# Mutating a nanobody against HypA

The target is the hydrogenase maturation factor HypA from Desulfovibrionaceae.

Target sequence: MHEMSIAQSLLTLVEQELQQRPGSRCTVIRVAHGTLANLVPEAFELAVEALTIGGPMQGVRLELRLVPLRIKCRSCGHEFEPEQKRLGPPLYPCPQCDEELGHTLVQGKELYLESLEIETD

Starting nanobody, numbered sequentially rather than by an antibody scheme: QVQLQESGGGLVQAGGSLRLSCAASAAISNINLMGWYRQAPGKERAAAAAAFGGDDTAAADSVKGRFTISRDNAKNTVYLQMNSLKPEDTAVYYCAAFVRRGRIDVYWGQGTQVTVSS

Folding the sequences together gives this model.
């Protein structure tokens, strides 16, 4: 589990951004996270709250956006969002051509700061 | 309700070490996160270090590399190992437990004084 470490790194980035804007404070932090990034949203929210007590970002809202898994079929090139069902081997049947293996990842591993809302005096 | 009891504070010379302890009154299966906070004279209480129930931890930049948080679940206790202490570390240190039950509830200990002399 790494939500505390991610939260600390994120808050460091936000603080660096705020240092360039004296008299401002961050009110909203927006983060995009992919299905395969292994971020647990509830733990991440708790980490941000715990790390901001008593600091300039106390009370900041955290907004999370899930980036869905998309893959590209190795045989026919069709891009699709596989069903996230529990299966035996991790098979992703292409809806176009029935190929099940060897697909490439289009998105779903992302973890990044998407935007901030900043309030100035 | 969770009751927290800090111990281990005291007077120490700069460069010295202390180990703070925080015992929780309840089994900690619903305690998602525990942390150490400090309040220096004239300042607001601020995070020093925090941990989830595993090895996922963070420390404030001012103490990173010097303070280490750890947990002993069998004893319902969280620790703060404080090394290379500086006069700037003089503060009342508070343990906190964060519990999510729909919303986040925060439980605080009474605090323990740490004084670092130059």
């Amino acid at each position: 589990m790494h939500e505390m470490s991610i939260a600390q790194s994120l808050l460091t980035l936000v603080e660096q951004e705020l240092q360039q804007r004296p008299g401002s404070r961050c009110t909203v932090i927006r983060v995009a996270h992919g299905t395969l990034a292994n971020l647990v949203p509830e733990a991440f929210e708790l980490a941000v709250e715990a790390l901001t007590i008593g600091g300039p970002m106390q009370g900041v809202r955290l907004e999370l956006r899930l980036v869905p898994l998309r893959i590209k079929c190795r045989s026919c090139g069709h891009e699709f969002e596989p069903e996230q069902k529990r299966l035996g081997p991790p098979l992703y049947p292409c809806p176009q051509c029935d190929e099940e293996l060897g697909h490439t990842l289009v998105q779903g591993k992302e973890l990044y700061l998407e935007s901030l809302e900043i309030e100035t005096d | 309700q969770v009751q927290l009891q800090e111990s281990g504070g005291g007077l120490v010379q700069a460069g010295g070490s202390l180990r703070l302890s925080c015992a929780a009154s309840a089994a900690i299966s619903n305690i998602n996160l525990m942390g150490w906070y400090r309040q220096a004279p004239g300042k607001e209480r601020a995070a020093a270090a925090a941990a989830f129930g595993g090895d996922d931890t963070a420390a404030a930049d001012s103490v990173k590399g010097r303070f280490t948080i750890s947990r002993d679940n069998a004893k319902n206790t969280v620790y703060l190992q404080m090394n290379s202490l500086k006069p700037e570390d003089t503060a009342v240190y508070y343990c906190a437990a964060f519990v999510r039950r729909g919303r986040i509830d925060v439980y605080w200990g009474q605090g323990t004084q740490v004084t670092v002399s130059s």

All structures and effects on binding described here are computed predictions, not measurements.

## The CDR3 contacts and the binder's D56 and L33

Q: What does R100Q/I104D do in the binder's CDR3?

A: The pair is predicted to be strongly deleterious. Binder R100 forms a salt bridge with target E45, and I104 lies against target L46 and E49. The variant cannot be placed reliably on HypA. Removing a positive charge and adding a negative one probably suits this acidic patch poorly. The starting nanobody remains the working design, which changes only when a trial improves on it.

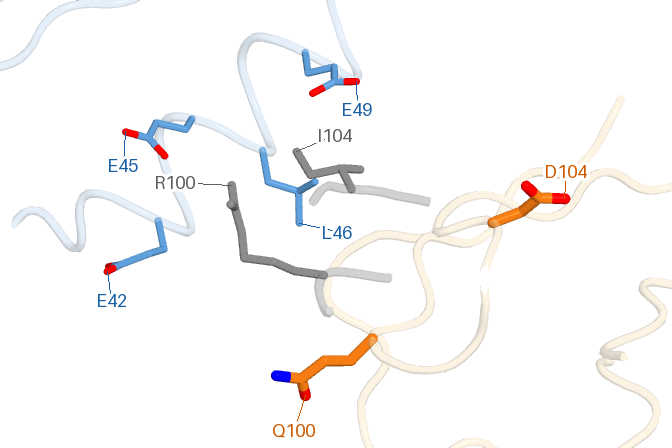
R100Q/I104D laid onto the earlier pose, with old side chains gray, new ones orange, and target E42, E45, L46 and E49 blue. Dashes in these pictures mark polar contacts in a single prediction; the text follows the consensus of the predictions, so the two can differ.

Q: How does D56E, a longer acid in CDR2, fare?

A: A strongly deleterious effect is predicted. Binder D56 touches target M1, H2 and M4 and hydrogen-bonds to the backbone of H2, E3 and M4. With glutamate, the binding mode becomes uncertain. Since the charge is unchanged, these bonds may depend on the exact reach of aspartate.

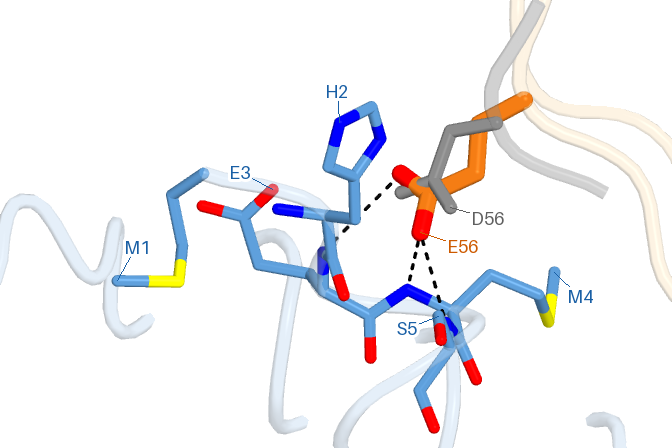
D56E beside target residues M1 through S5.

Q: What happens with L33F in CDR1?

A: It is predicted to be highly deleterious. Binder L33 sits against target M4, L46 and A50, and the variant yields no dependable model of the complex. Phenylalanine is also hydrophobic, but its rigid ring may not fit this space.

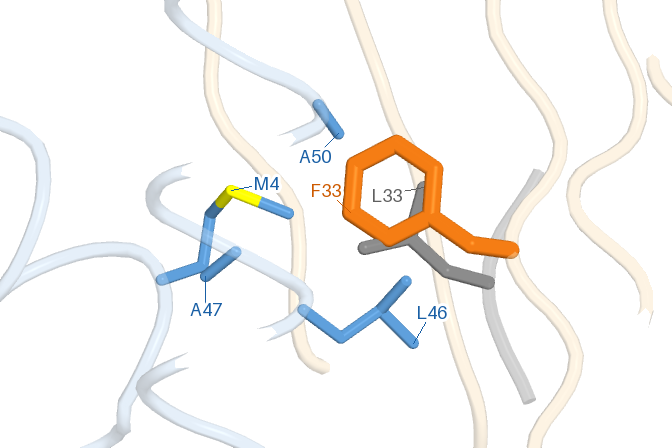
L33F with target M4, L46, A47 and A50.

Q: What about D56T, which removes a negative charge from the binder?

A: The prediction is strongly deleterious. D56 lies near the like charge of target E3, yet the neutral variant has no clear placement. Any relief from repulsion seems to matter less than aspartate's hydrogen bonds to the target backbone.

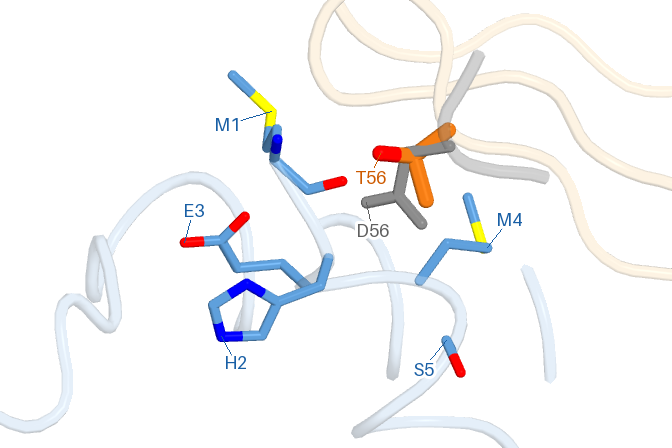
D56T laid onto the earlier pose near target M1 through S5.

Q: And if D56K reverses that charge?

A: This is predicted to be deleterious, though less so than glutamate or threonine. Lysine could in principle pair with target E3, but no trustworthy structure emerges to show it. Its side chain cannot accept hydrogen bonds from backbone NH groups as aspartate can. D56 stays.

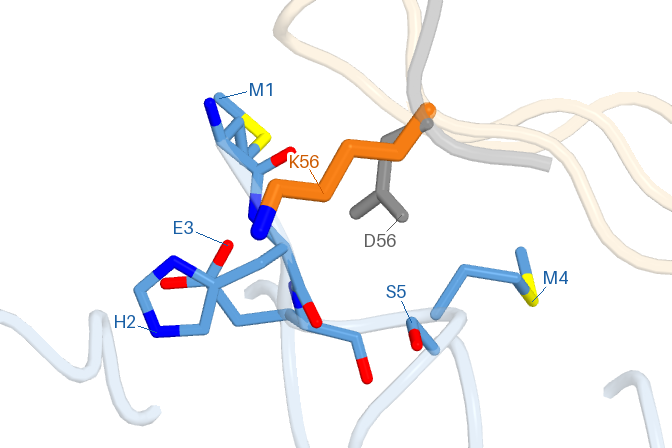
D56K superimposed on the earlier pose, with target M1 through S5.

## The CDR3 loop and the surface around target M4

Q: What is the effect of G102S in CDR3?

A: It is predicted to be beneficial and joins the working design. Neither glycine nor serine makes a lasting contact with the target, so the contacts do not explain the gain. Serine might restrict the loop's flexibility.

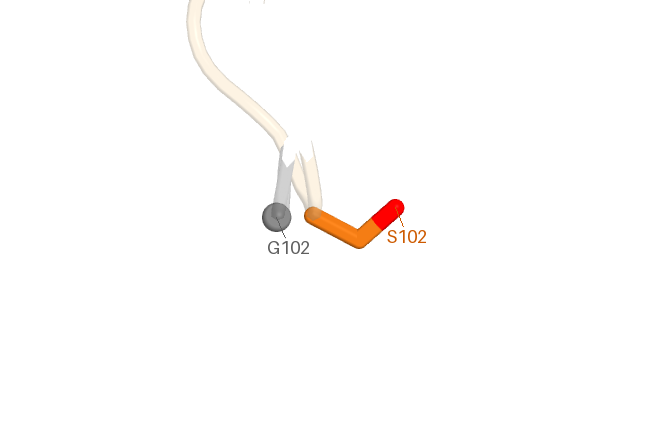
G102S, with no target residue close enough to be drawn.

Q: How does A58L in CDR2 compare with the working design?

A: Leucine is predicted to be strongly deleterious. It touches target M4, Q8 and L51, as alanine does. Binder F98 gains contact with target E49, but binder L33 and A50 lose target M4, and D56 loses its hydrogen bond to the M4 backbone. Leucine may disturb how that methionine is seated.

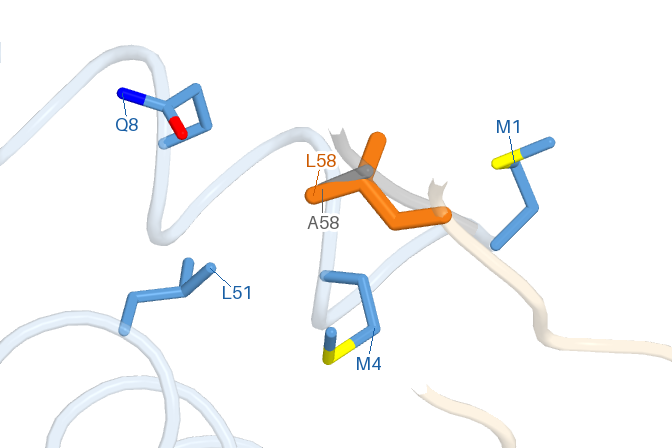
A58L among target M1, M4, Q8 and L51.

Q: What follows from A50T in the binder's CDR2?

A: A large deleterious effect is predicted. Both alanine and threonine touch target M4, so the contacts offer no explanation. Threonine's hydroxyl, or its branch close to the backbone, may be awkward in this nonpolar spot.

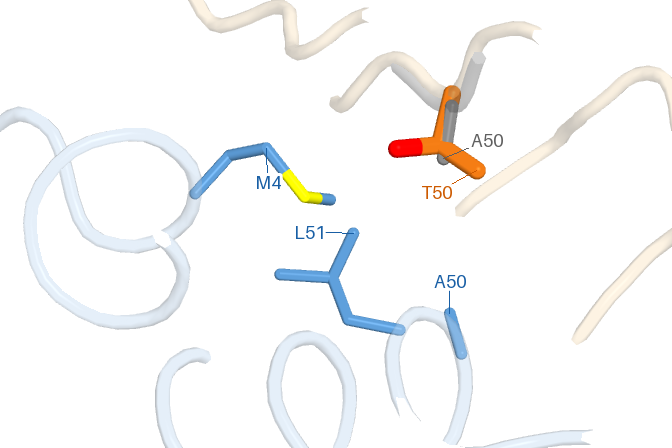
Binder A50T facing target M4, A50 and L51.

Q: What does R100S do on its own?

A: It is predicted to be strongly deleterious. Serine cannot replace the salt bridge from binder R100 to target E45, and the variant finds no convincing position on HypA. This single mutation suggests that the long, positive side chain matters in itself.

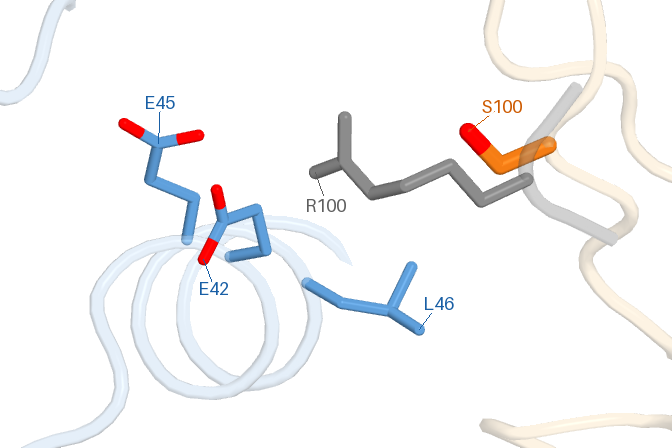
R100S laid onto the earlier pose beside target E42, E45 and L46.

Q: How does the binder respond to L33D?

A: The predicted effect is highly deleterious. Leucine covers target M4, L46 and A50, whereas the aspartate variant cannot be modelled on the target with confidence. Burying a charge against these nonpolar residues is probably costly.

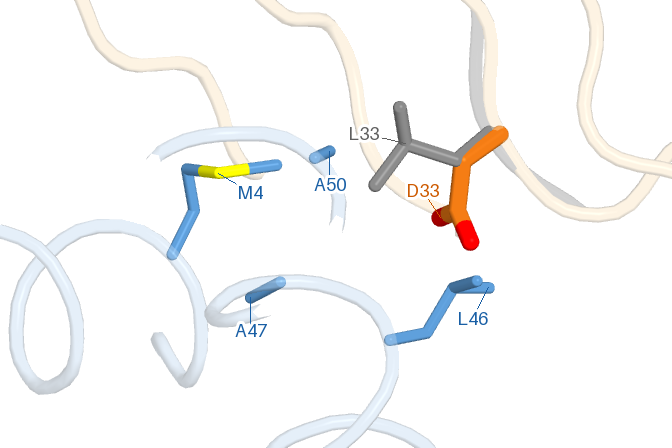
L33D overlaid on the earlier pose with target M4, L46, A47 and A50.

Q: What does an aromatic ring do in A58Y?

A: Tyrosine is predicted to be deleterious, less severely than leucine. It keeps the contacts with target M4, Q8 and L51. However, binder L33 and A50 again lose target M4, and the backbone of binder A59 loses its hydrogen bond to target Q8. The cost seems to fall on neighbouring residues.

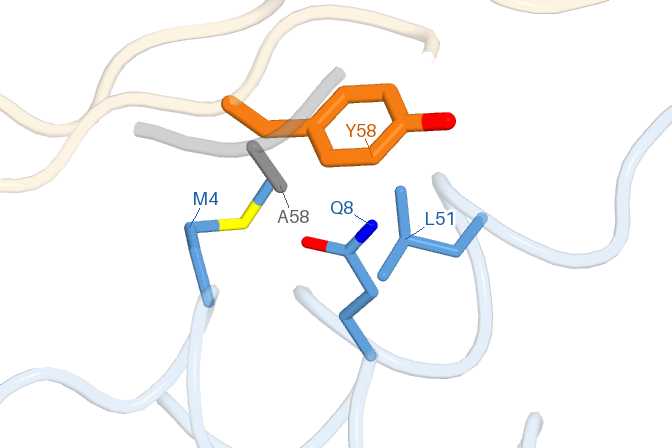
A58Y next to target M4, Q8 and L51.

Q: What about A50L in the binder?

A: This mutation is predicted to be beneficial, and the working design becomes A50L/G102S. Alanine reaches only target M4, while leucine also reaches target A50 and L51, plausibly filling a hydrophobic gap. Elsewhere, binder E44 meets target G54, and binder D56 and T57 gain hydrogen bonds with target S5.

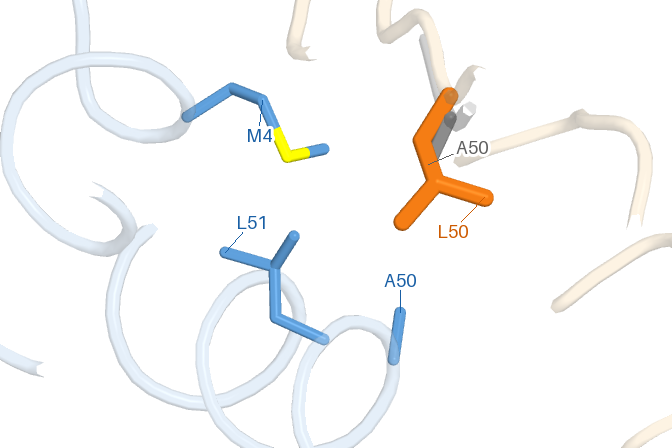
Binder A50L facing target M4, A50 and L51.

## The target's N-terminus and its E42–L51 helix

Q: How does D55Y/A58T in CDR2 fare?

A: Together they are predicted to be deleterious. Binder Y55 rests on target H2, which D55 only grazes, but T58 keeps target M4 and loses Q8. Hydrogen bonds from binder D56 to target E3 and S5, and from binder T57 to S5, also disappear. Neither mutation can be blamed alone.

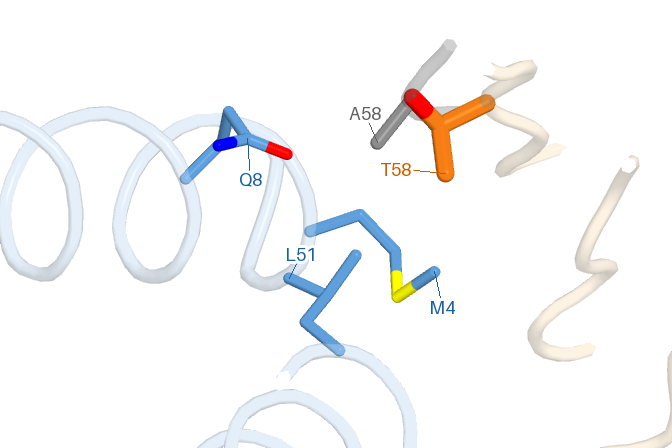
A58T with target M4, Q8 and L51.

Q: What happens when L33I swaps a binder leucine for its isomer?

A: The swap is predicted to be strongly deleterious. Isoleucine still touches target M4, L46 and A50, although binder F52 loses target L46. Taken with L33F and L33D, this suggests that the site needs leucine's shape as well as its hydrophobicity.

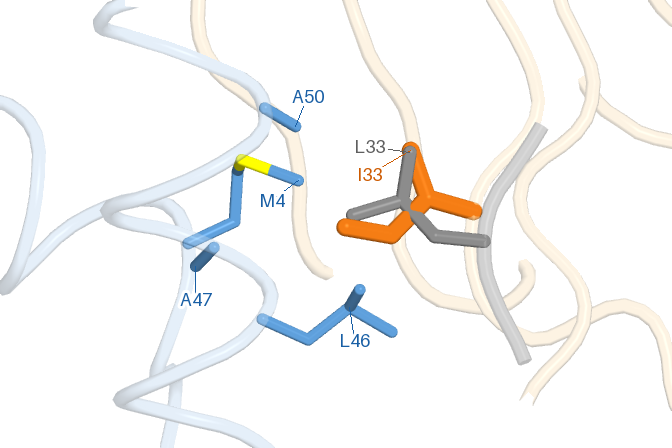
L33I against target M4, L46, A47 and A50.

Q: What does F52W/I104M do across CDR2 and CDR3?

A: A strongly deleterious outcome is predicted. Binder W52 retains target M4, A43 and L46 but loses A47. Binder M104 keeps target L46 and E49, and R100 gains a salt bridge with that E49. Tryptophan may sit less snugly on the helix, but its effect cannot be separated from methionine's.

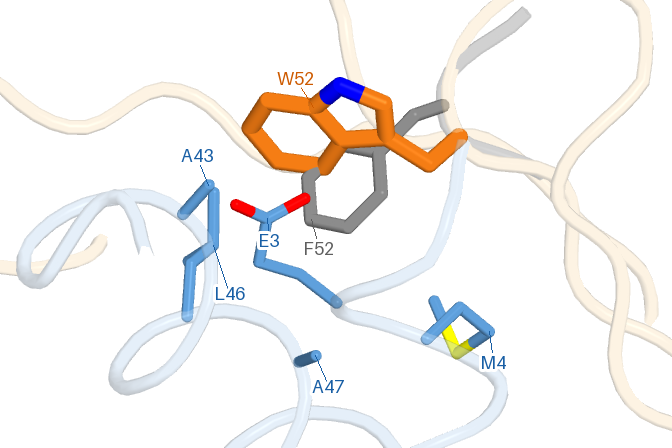
F52W with target E3, M4, A43, L46 and A47.

Q: What is the result of F98N/I104Y in CDR3?

A: The combination is predicted to be highly deleterious. Binder F98 covers target L46, A50 and I53, while I104 meets target L46 and E49. The variant's placement is unreliable. Losing the phenyl ring, crowding by tyrosine, or both could be responsible.

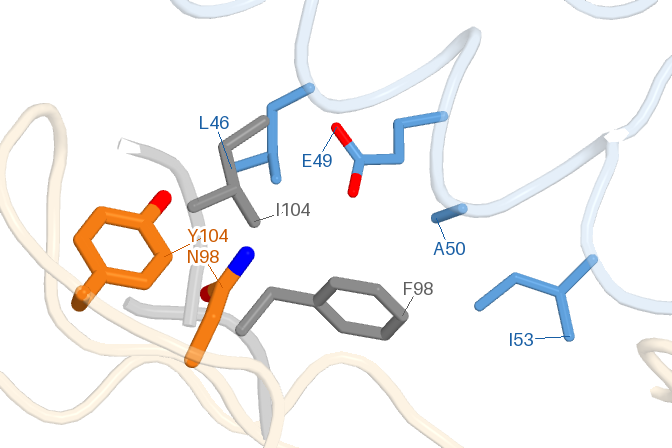
F98N/I104Y laid onto the earlier pose near target L46, E49, A50 and I53.

Q: And F98R alone?

A: It too is predicted to be strongly deleterious, and no well-defined complex results. Although the target helix carries glutamates, binder F98 faces its nonpolar L46, A50 and I53, where a charged group is probably ill suited.

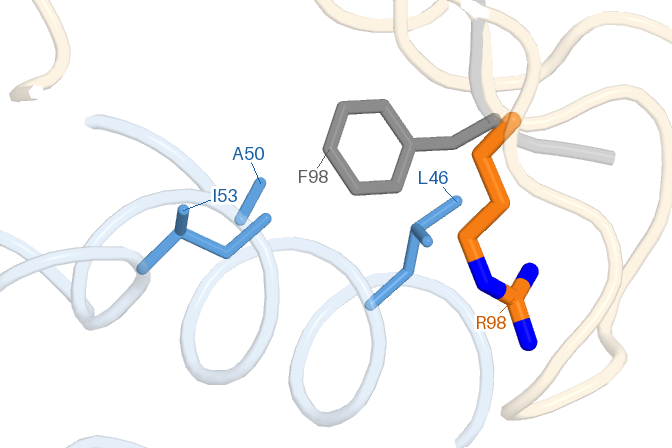
F98R superimposed on the earlier pose with target L46, A50 and I53.

Q: What does L50Y do in the binder's CDR2?

A: The prediction is strongly deleterious, so L50 stays. Leucine contacts target M4, A50 and L51, while tyrosine leaves the binding mode unresolved. The variants here suggest a nonpolar space that alanine underfills, threonine matches poorly and tyrosine overfills.

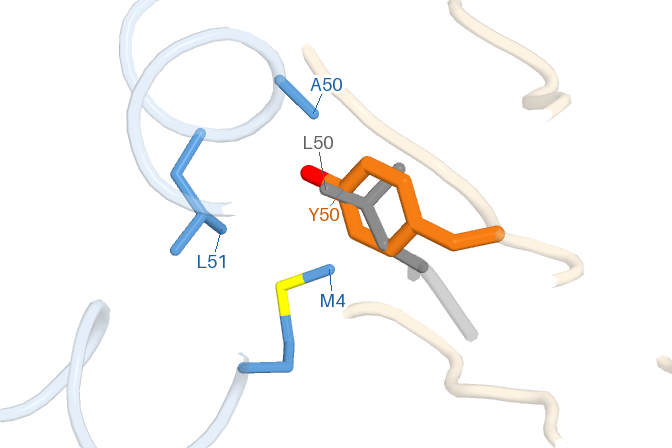
Binder L50Y near target M4, A50 and L51.

Q: How does F52M/A58F in CDR2 compare with the working design?

A: The pair is predicted to be beneficial, and both mutations are kept. Binder M52 preserves the contacts with target M4, A43, L46 and A47, while F58 adds target L51 to M4 and Q8. The gain comes despite lost hydrogen bonds from binder D56 and T57 to target S5, and from binder A59 to target Q8. Other replacements of A58 fare poorly alongside F52, so flexible M52, perhaps with L50, may help accommodate the ring. Neither mutation is tested alone.

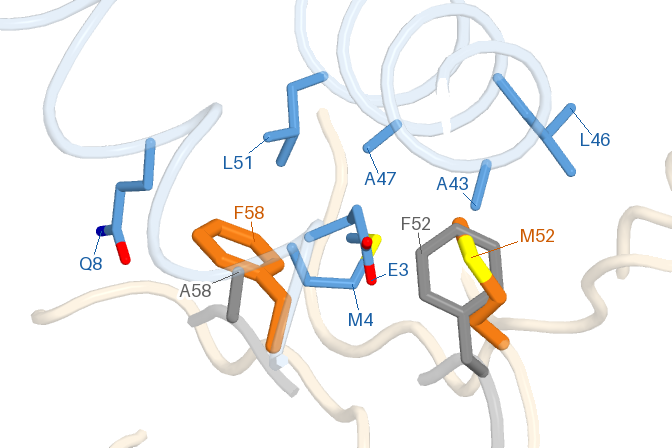
F52M/A58F with target E3, M4, Q8, A43, L46, A47 and L51.

## The whole interface

The best design is A50L/F52M/A58F/G102S. Together these mutations are predicted to be strongly beneficial relative to the start, with moderate confidence in the modelled interface.

Final sequence: QVQLQESGGGLVQAGGSLRLSCAASAAISNINLMGWYRQAPGKERAAAALAMGGDDTFAADSVKGRFTISRDNAKNTVYLQMNSLKPEDTAVYYCAAFVRRSRIDVYWGQGTQVTVSS

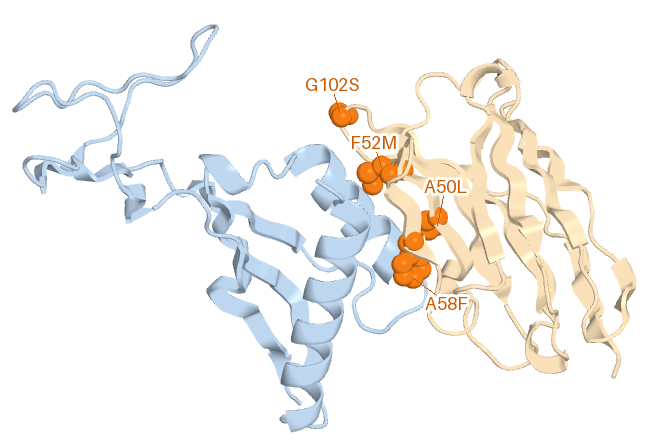
The final complex, with HypA pale blue, the binder pale orange and the side chains of A50L/F52M/A58F/G102S as orange spheres.

The predictions favor a closely fitted hydrophobic surface over target M4 and the face formed by target L46, A50, L51 and I53. On the binder, that means leucine at 33 and 50, phenylalanine at 98, and M52 paired with F58. Binder I104, changed only in combination, also lies on this helix, and the untested N32, Y37 and W108 add further contacts.

Around that core, they favor binder D56 for hydrogen bonds to the target's N-terminal backbone and binder R100 for the salt bridge with target E45. Serine is preferred to glycine at binder position 102, though it makes no steady contact.

They argue against replacing the binder's D56 or R100, putting charge at 33 or 98, and using threonine or tyrosine at 50. Even conservative mutations such as L33I and D56E are predicted to be very costly, and a larger side chain at 58 is supported only as phenylalanine alongside L50 and M52.